A methionine on a strand of the CRISPR-associated endoribonuclease Cas2, from Micrococcaceae, marks the centre of this binding site. Around it lie more hydrophobic side chains on strands and helices, a few polar groups, and an arginine and an aspartate. The binder is a helical minibinder of 66 residues. Every structure and every change in binding described here is computed, and nothing has been measured.

Target sequence, possibly one domain of the protein: MKPRKKGSGVAEPMWLLVMFDLPVKTKGQRKLANGYRHSLLDMGFDRLQLSVYCKYYMNGNSAGKDLSQLQFQVPPGGAVRIMKATDSQWAATIRYLGPTQETPEEPPGAVDFF

Starting binder: SISEAIREFEDLVDNAKNSDEMVIVLILFMLFKSAVSGRMTPEQKRSADRILDEGLARLDEFEAQE

Modelled complex:
């Protein structure tokens, strides 16, 4: 739900989540995969899991450069999944991770890594 | 178990009714899949990938309609 506000041309804040699946059987493939991970870190992404990274954008319009770079740099044979989440969607997700230490879900590692 | 969790995520993806529900489910599923990827069989990986891709496609549909 959006409050009334002038400046409707400013995109809402958002998170990008990036999940990748890169070939790593050969030494050359592992070198390319490591390079891709370093590129994510250099762009300002934080690691949530081995293959899941996230970055917050205060203005969602500023994500386009990173989206283009992420797609362009995918190593051969690799796949990248990119998803957006609003602040409220992200907060709701974190709430599921926090209070349920005994559930069959994975531990709340994503929250612990911030 | 991993197979049980994948089935639970499949049910959640299938039952998501809007972008808010789907985003939450997909984030949790991505984190889960990455955390257990070293212990997955090839069949479990194929099933998880199929479910993720279906969910992402449906998320795009939800967002296009909203």
């Amino acid at each position: 739900m959006k409050p009334r506000k002038k400046g409707s041309g400013v995109a809402e804040p958002m998170w990008l989540l990036v999940m990748f699946d890169l070939p790593v059987k050969t030494k050359g493939q592992r070198k390319l995969a490591n390079g891709y991970r370093h590129s994510l870190l250099d762009m300002g992404f934080d690691r949530l899991q081995l293959s899941v990274y996230c970055k917050y954008y205060m203005n969602g319009n500023s994500a386009g450069k990173d989206l283009s770079q992420l797609q362009f740099q995918v190593p051969p044979g690799g796949a990248v999944r990119i998803m957006k989440a609003t602040d409220s969607q992200w907060a709701a997700t974190i709430r599921y991770l926090g209070p349920t230490q005994e559930t069959p879900e994975e531990p709340p590692g994503a929250v612990d890594f911030f | 178990s991993i197979s049980e969790a994948i089935r639970e995520f499949e049910d959640l993806v299938d039952n998501a009714k809007n972008s808010d529900e789907m985003v939450i489910v997909l984030i949790l599923f991505m984190l889960f899949k990455s955390a257990v990827s070293g212990r997955m069989t090839p069949e479990q990986k194929r099933s998880a990938d199929r479910i993720l891709d279906e969910g992402l496609a449906r998320l795009d549909e939800f967002e296009a309609q909203e």

That methionine is the target's Met83, and in the starting model the binder covers it with Val23, Leu26, Ile27 and Met30 from helix 2 and Leu56 from helix 3. Each mutant is built on the running best and compared with it, beginning with the starting design.

With K33I and D49L together, predicted affinity falls sharply. In the running best, the binder's Lys33 rests on the target's Met19, close to the like charge of Arg81, while its Asp49 forms a salt bridge with Arg81 and lies near the target's Asp21. The substitutions remove both like-charge pairings but also the salt bridge. The mutant has no reliable modelled pose, and neither substitution can be blamed alone.

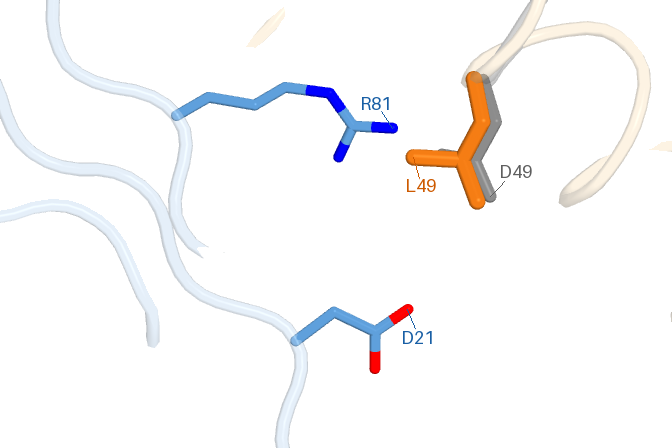
D49L near the target's Asp21 and Arg81, overlaid on the earlier pose, with the old side chain gray, the new one orange and target residues blue. Each close-up shows one of several predicted models, with close polar atoms joined by dashes; the text follows the consensus of the predictions, so the two can differ.

The mutant carrying D20L and V36N is expected to be a much weaker binder. The binder's Asp20, on helix 2, hydrogen-bonds to the target's Gln89, which a leucine side chain cannot do. Val36 has no steady partner on the target. The lost bond is a plausible cause, but the substitutions come together and no dependable pose emerges.

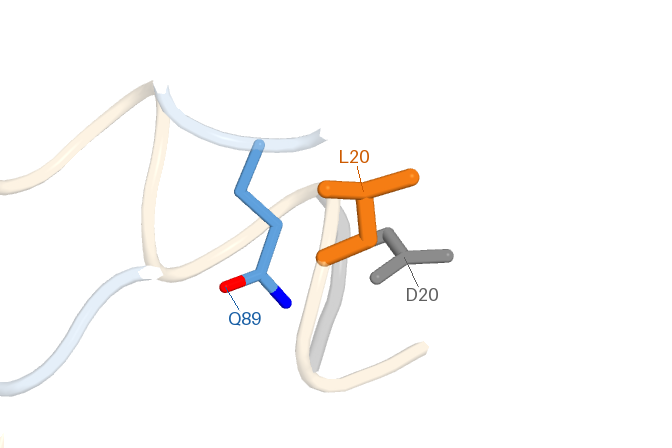
D20L beside the target's Gln89, overlaid on the earlier pose.

Pairing D20P with M30Q lowers predicted affinity steeply. Proline also gives up the side-chain bond to Gln89, and glutamine puts a polar amide where the binder's Met30 lies against the target's Met19 and Met83. Either could be costly, and the complex is too uncertain to separate them.

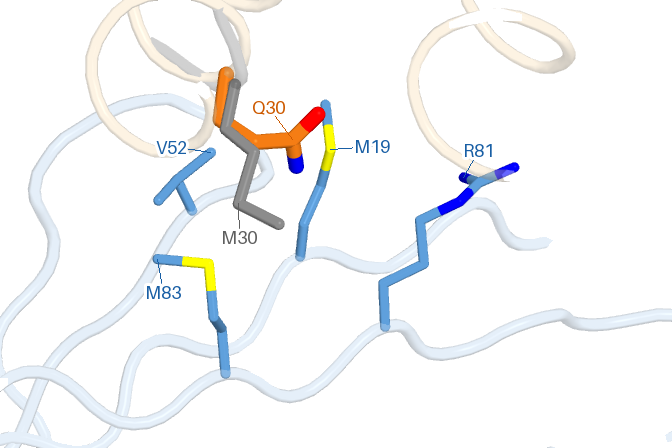
M30Q with the target's Met19, Val52, Arg81 and Met83, overlaid on the earlier pose.

L31I with D49L gives a far weaker predicted binder. The binder's Leu31 fits among the target's Leu48, Gln49, Val52 and Leu97. Isoleucine is just as greasy but branches nearer the backbone, which may suit that hollow poorly. The Asp49 salt bridge to Arg81 goes too, so the loss, again without a trustworthy pose, belongs to the pair.

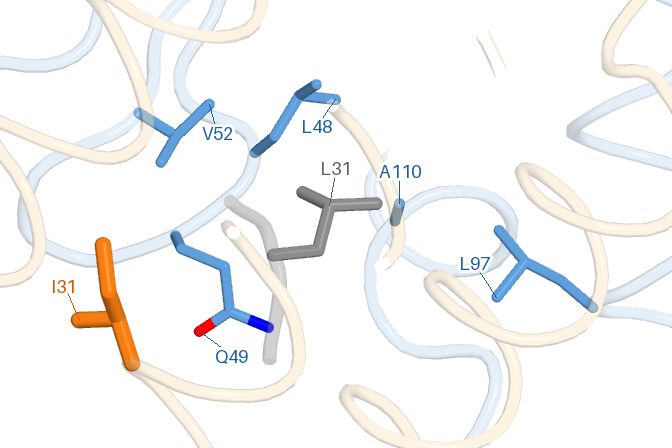
L31I among the target's Leu48, Gln49, Val52 and Leu97, overlaid on the earlier pose.

Predicted affinity drops a long way with F32I alone. The binder's Phe32, on helix 2, has no steady target contact in the running best, and the mutant does not dock convincingly. The contacts leave this result unexplained.

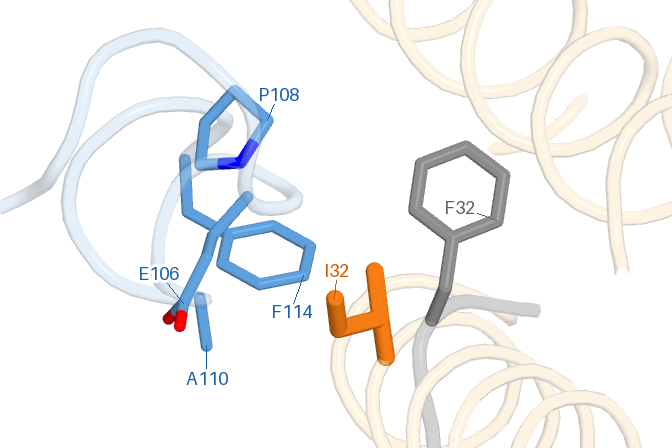
F32I with the target's Glu106, Pro108, Ala110 and Phe114.

L31Q is expected to weaken binding greatly. The new glutamine still touches the target's Gln49 and Leu97 and makes a backbone hydrogen bond with Gln49, but leucine's contacts with Leu48 and Val52 are gone. Elsewhere, the binder's Lys33 gains a salt bridge to the target's Asp21. These polar gains apparently cannot pay for the lost hydrophobic fit.

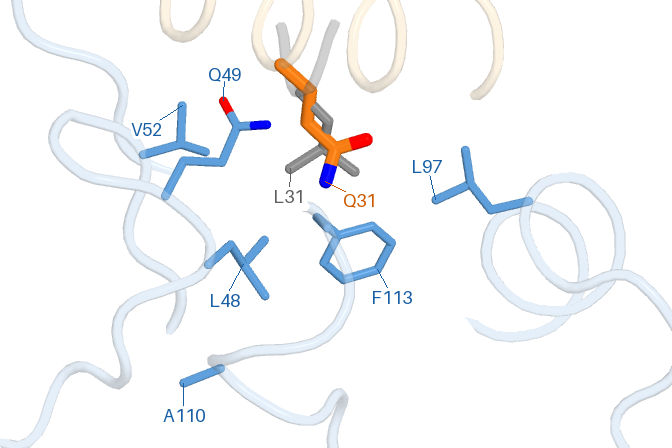
L31Q among the target's Leu48, Gln49, Val52 and Leu97.

When S34H and L56Y are combined, predicted affinity falls heavily. The binder's small Ser34 sits against the target's Gln49 and hydrogen-bonds to Ser51, including its backbone, while Leu56 on helix 3 lies over Arg81 and Met83. Both substitutions bring in bulkier rings, so crowding is possible at either place, though no reliable pose shows it.

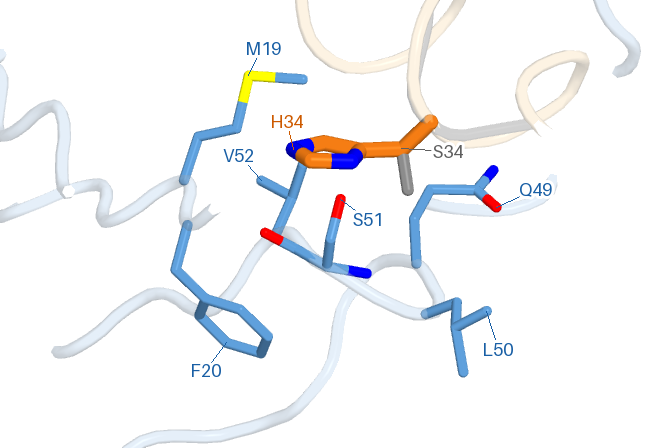
S34H near the target's Gln49, Leu50 and Ser51, overlaid on the earlier pose.

A much weaker binder is predicted for L31T with D49E. Threonine is shorter and more polar than the leucine that reaches the target's Leu48, Val52 and Leu97. Glutamate keeps the charge that pairs with Arg81 but carries it farther out. The mutant's placement is uncertain, as is each substitution's share of the loss.

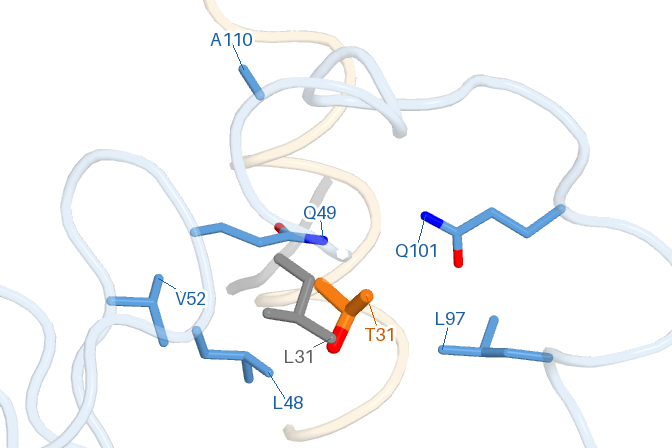
L31T among the target's Leu48, Gln49, Val52 and Leu97.

V36Y brings a large fall in predicted affinity. The binder's Val36 makes no lasting contact with the target, and no credible pose is found with tyrosine, so the contacts offer no reason. Both replacements tried here are more polar than valine, but only this one is tested alone.

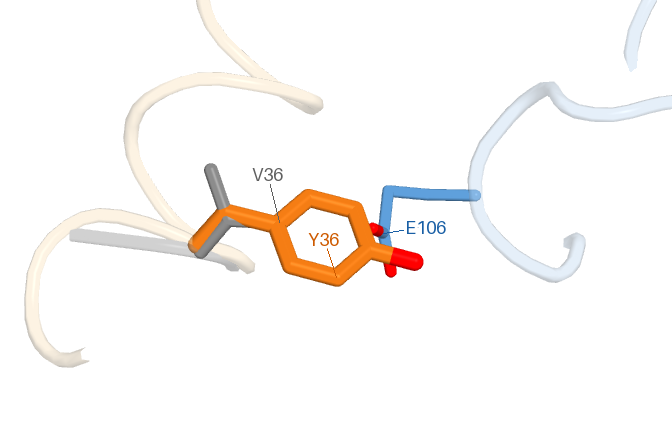
V36Y near the target's Glu106, overlaid on the earlier pose.

With L26Y, the design is expected to bind far more weakly. The binder's Leu26 forms part of the cover over the target's Met83. A long, rigid ring with a hydroxyl tip may not fit where leucine does, although the mutant's pose is too doubtful to confirm this.

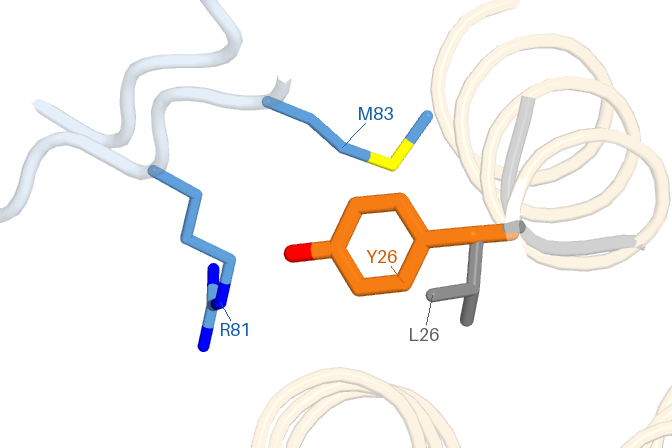
L26Y beside the target's Arg81 and Met83, overlaid on the earlier pose.

On its own, L31T cuts predicted affinity severely. No dependable complex is modelled, so threonine is enough to do this without D49E. Together with the glutamine and isoleucine mutants, this suggests that the hollow formed by the target's Leu48, Gln49, Val52 and Leu97 favors leucine's reach and nonpolar tip.

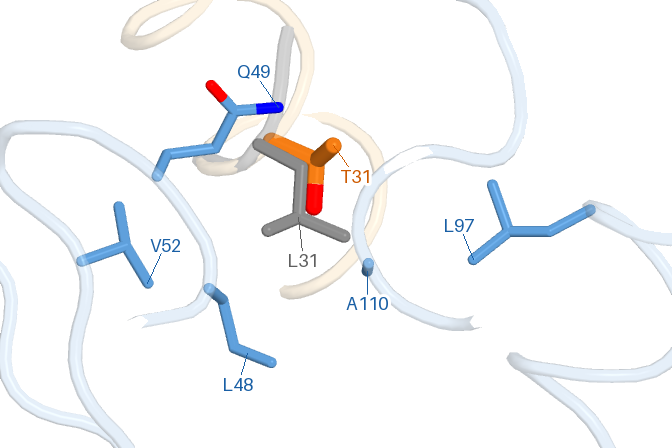
L31T facing the target's Leu48, Gln49, Val52 and Leu97, overlaid on the earlier pose.

The I27L mutant is predicted to be a far weaker binder. The binder's Ile27 sits in the middle of the interface, against the target's Leu17, Met83, Trp90 and Thr93, and with leucine the model finds no convincing placement. The two side chains are isomers, so shape probably matters here as well as hydrophobicity.

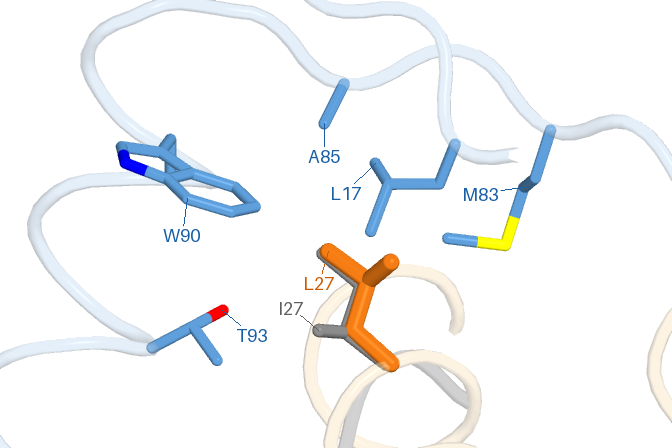
I27L among the target's Leu17, Met83, Trp90 and Thr93, overlaid on the earlier pose.

Predicted affinity falls markedly for L52F. The binder's Leu52 reaches from helix 3 to the target's Met19, which Met30 and Lys33 also touch. Phenylalanine may be too broad for that shared space, but there is no reliable pose in which to check.

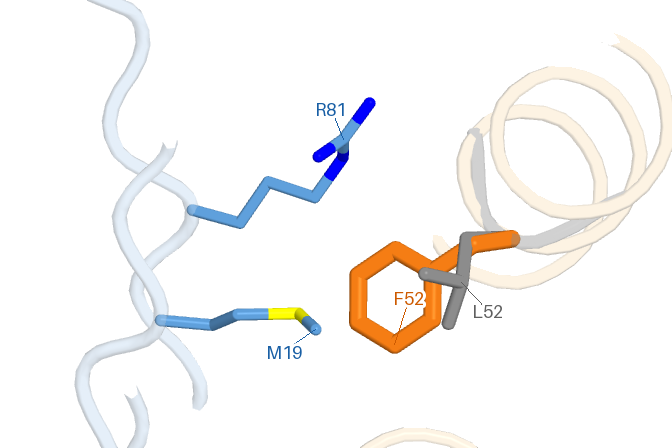
L52F beside the target's Met19 and Arg81, overlaid on the earlier pose.

With I24P, predicted affinity rises. The binder's Ile24 lay against the target's Ala92 and Tyr96, whereas the proline rests on Thr93. The pose shifts, and the binder's Ser19 gains a hydrogen bond to the target's Gln89. Proline often disrupts helices but is better tolerated near their start, as here in helix 2, where its compact ring may let the binder settle differently. This mutant becomes the running best.

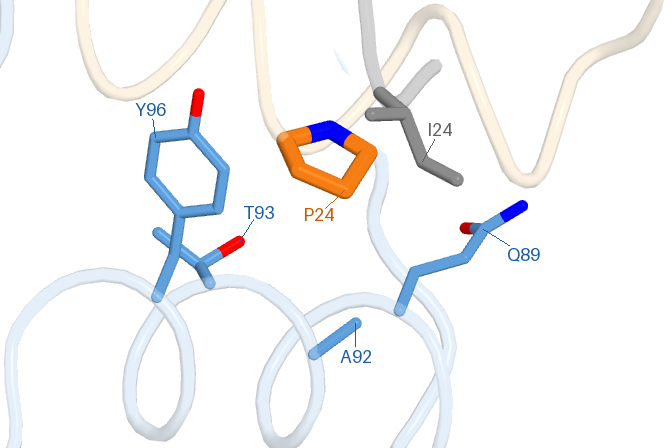
I24P with the target's Gln89, Ala92, Thr93 and Tyr96.

Adding D20I to the new running best gives a much weaker predicted binder. The binder's Asp20 hydrogen-bonded to the target's Gln89, and isoleucine only grazes it. Pro24 picks up a contact with the target's Tyr96, which evidently does not compensate. All the replacements at position 20 remove the carboxylate, and this isolated one suggests that Gln89 needs a polar partner there.

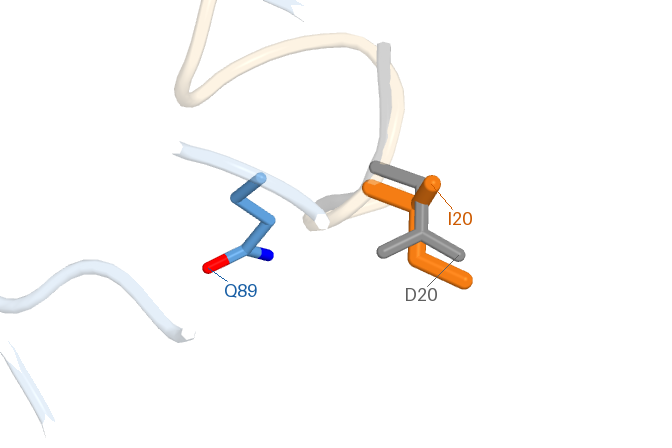
D20I beside the target's Gln89.

A5V leaves predicted affinity about where it was. The binder's Ala5, on helix 1, had no steady target contact, while valine reaches the target's Phe113, and Pro24 now touches Ala92. These peripheral contacts seem to add little, and the substitution is not carried forward.

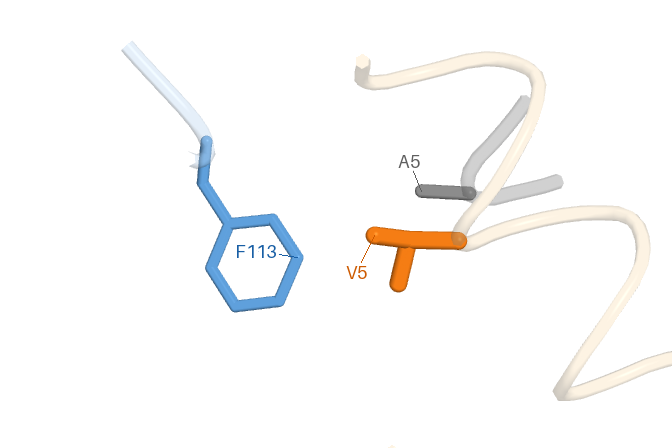
A5V near the target's Phe113.

For E8F, predicted affinity falls a great deal. The binder's Glu8, on helix 1, only brushes Pro107 in a target loop. Phenylalanine replaces a flexible, charged side chain with a rigid, nonpolar one, and the mutant has no trustworthy pose. So slight an original contact does not account for the size of the loss.

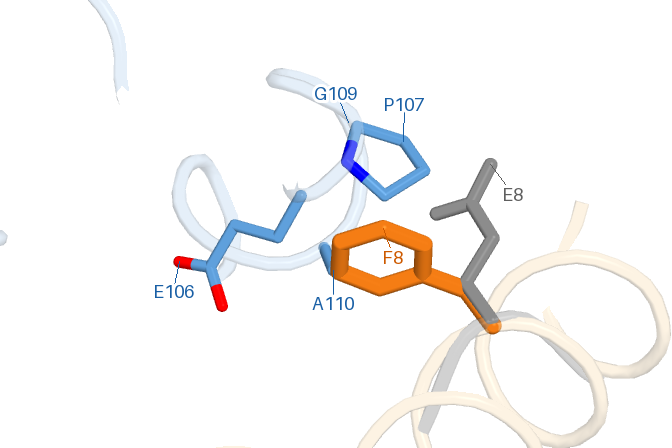
E8F near the target's Glu106, Pro107, Gly109 and Ala110, overlaid on the earlier pose.

E8R together with K33I is expected to make a stronger binder. Where the binder's Glu8 skimmed Pro107, arginine lies against the target's Phe114, a ring that suits its long chain and flat, charged tip. Ile33 keeps the contact with the target's Met19 and removes the positive charge beside Arg81. Either could help, and neither is isolated. The earlier loss with K33I came alongside D49L and without Pro24, so its effect may depend on that context. Both substitutions are carried forward.

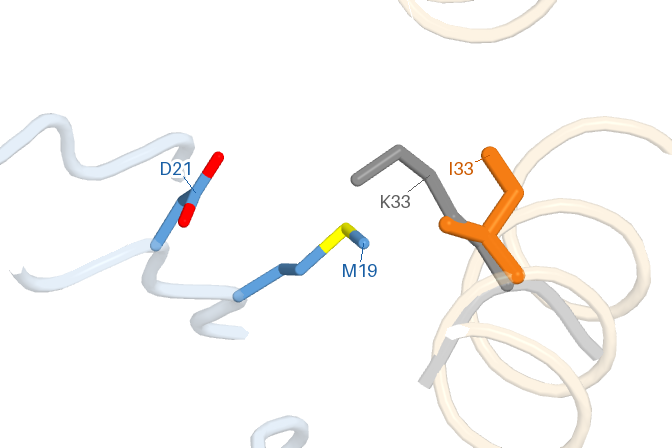
K33I beside the target's Met19 and Asp21.

The best design overall carries E8R, I24P and K33I. It is predicted to bind far more strongly than the starting design, and its interface is modelled with confidence.

Final binder: SISEAIRRFEDLVDNAKNSDEMVPVLILFMLFISAVSGRMTPEQKRSADRILDEGLARLDEFEAQE

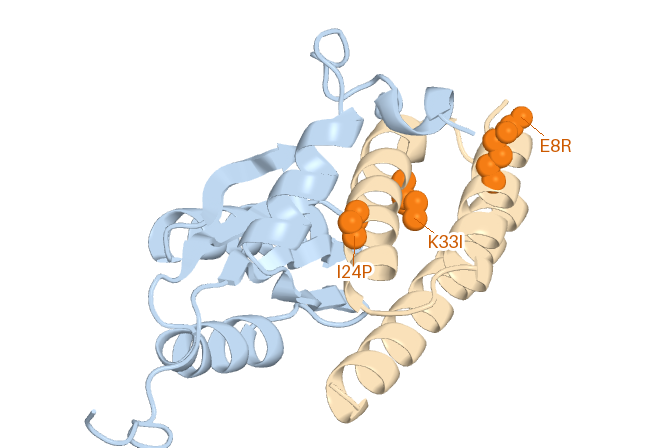
The final complex, with the target pale blue, the binder pale orange and the side chains that differ from the start as orange spheres.

The predictions favor a closely fitted hydrophobic face on the binder's helix 2. Val23, Leu26, Ile27 and Met30 surround the target's Met83, Leu28 lies on Thr93, Tyr96 and Leu97, and Leu31 meets Leu48, Gln49 and Val52. Isoleucine is preferred at 27, leucine at 31 and a compact proline at 24. Ile33 and Leu52 cover the target's Met19, and Leu56 lies over Arg81 and Met83. At the edge, the binder's Arg8 and Phe9 meet Phe114, and Phe32 rests on Pro108.

Around that core, the models favor matched polar partners: the binder's Ser19 and Asp20 for the target's Gln89, Ser34 for Gln49 and Ser51, Asp49 and Asp53 for Arg81, and Lys45 for Asp21. Of these, only Asp20 is tested alone. The predictions argue against aromatic rings at binder positions 8, 26, 36 and 52, polar side chains at 31 and a nonpolar one at 20. They also favor keeping Phe32, and caution that even a swap as small as isoleucine to leucine can be costly at the centre of this site.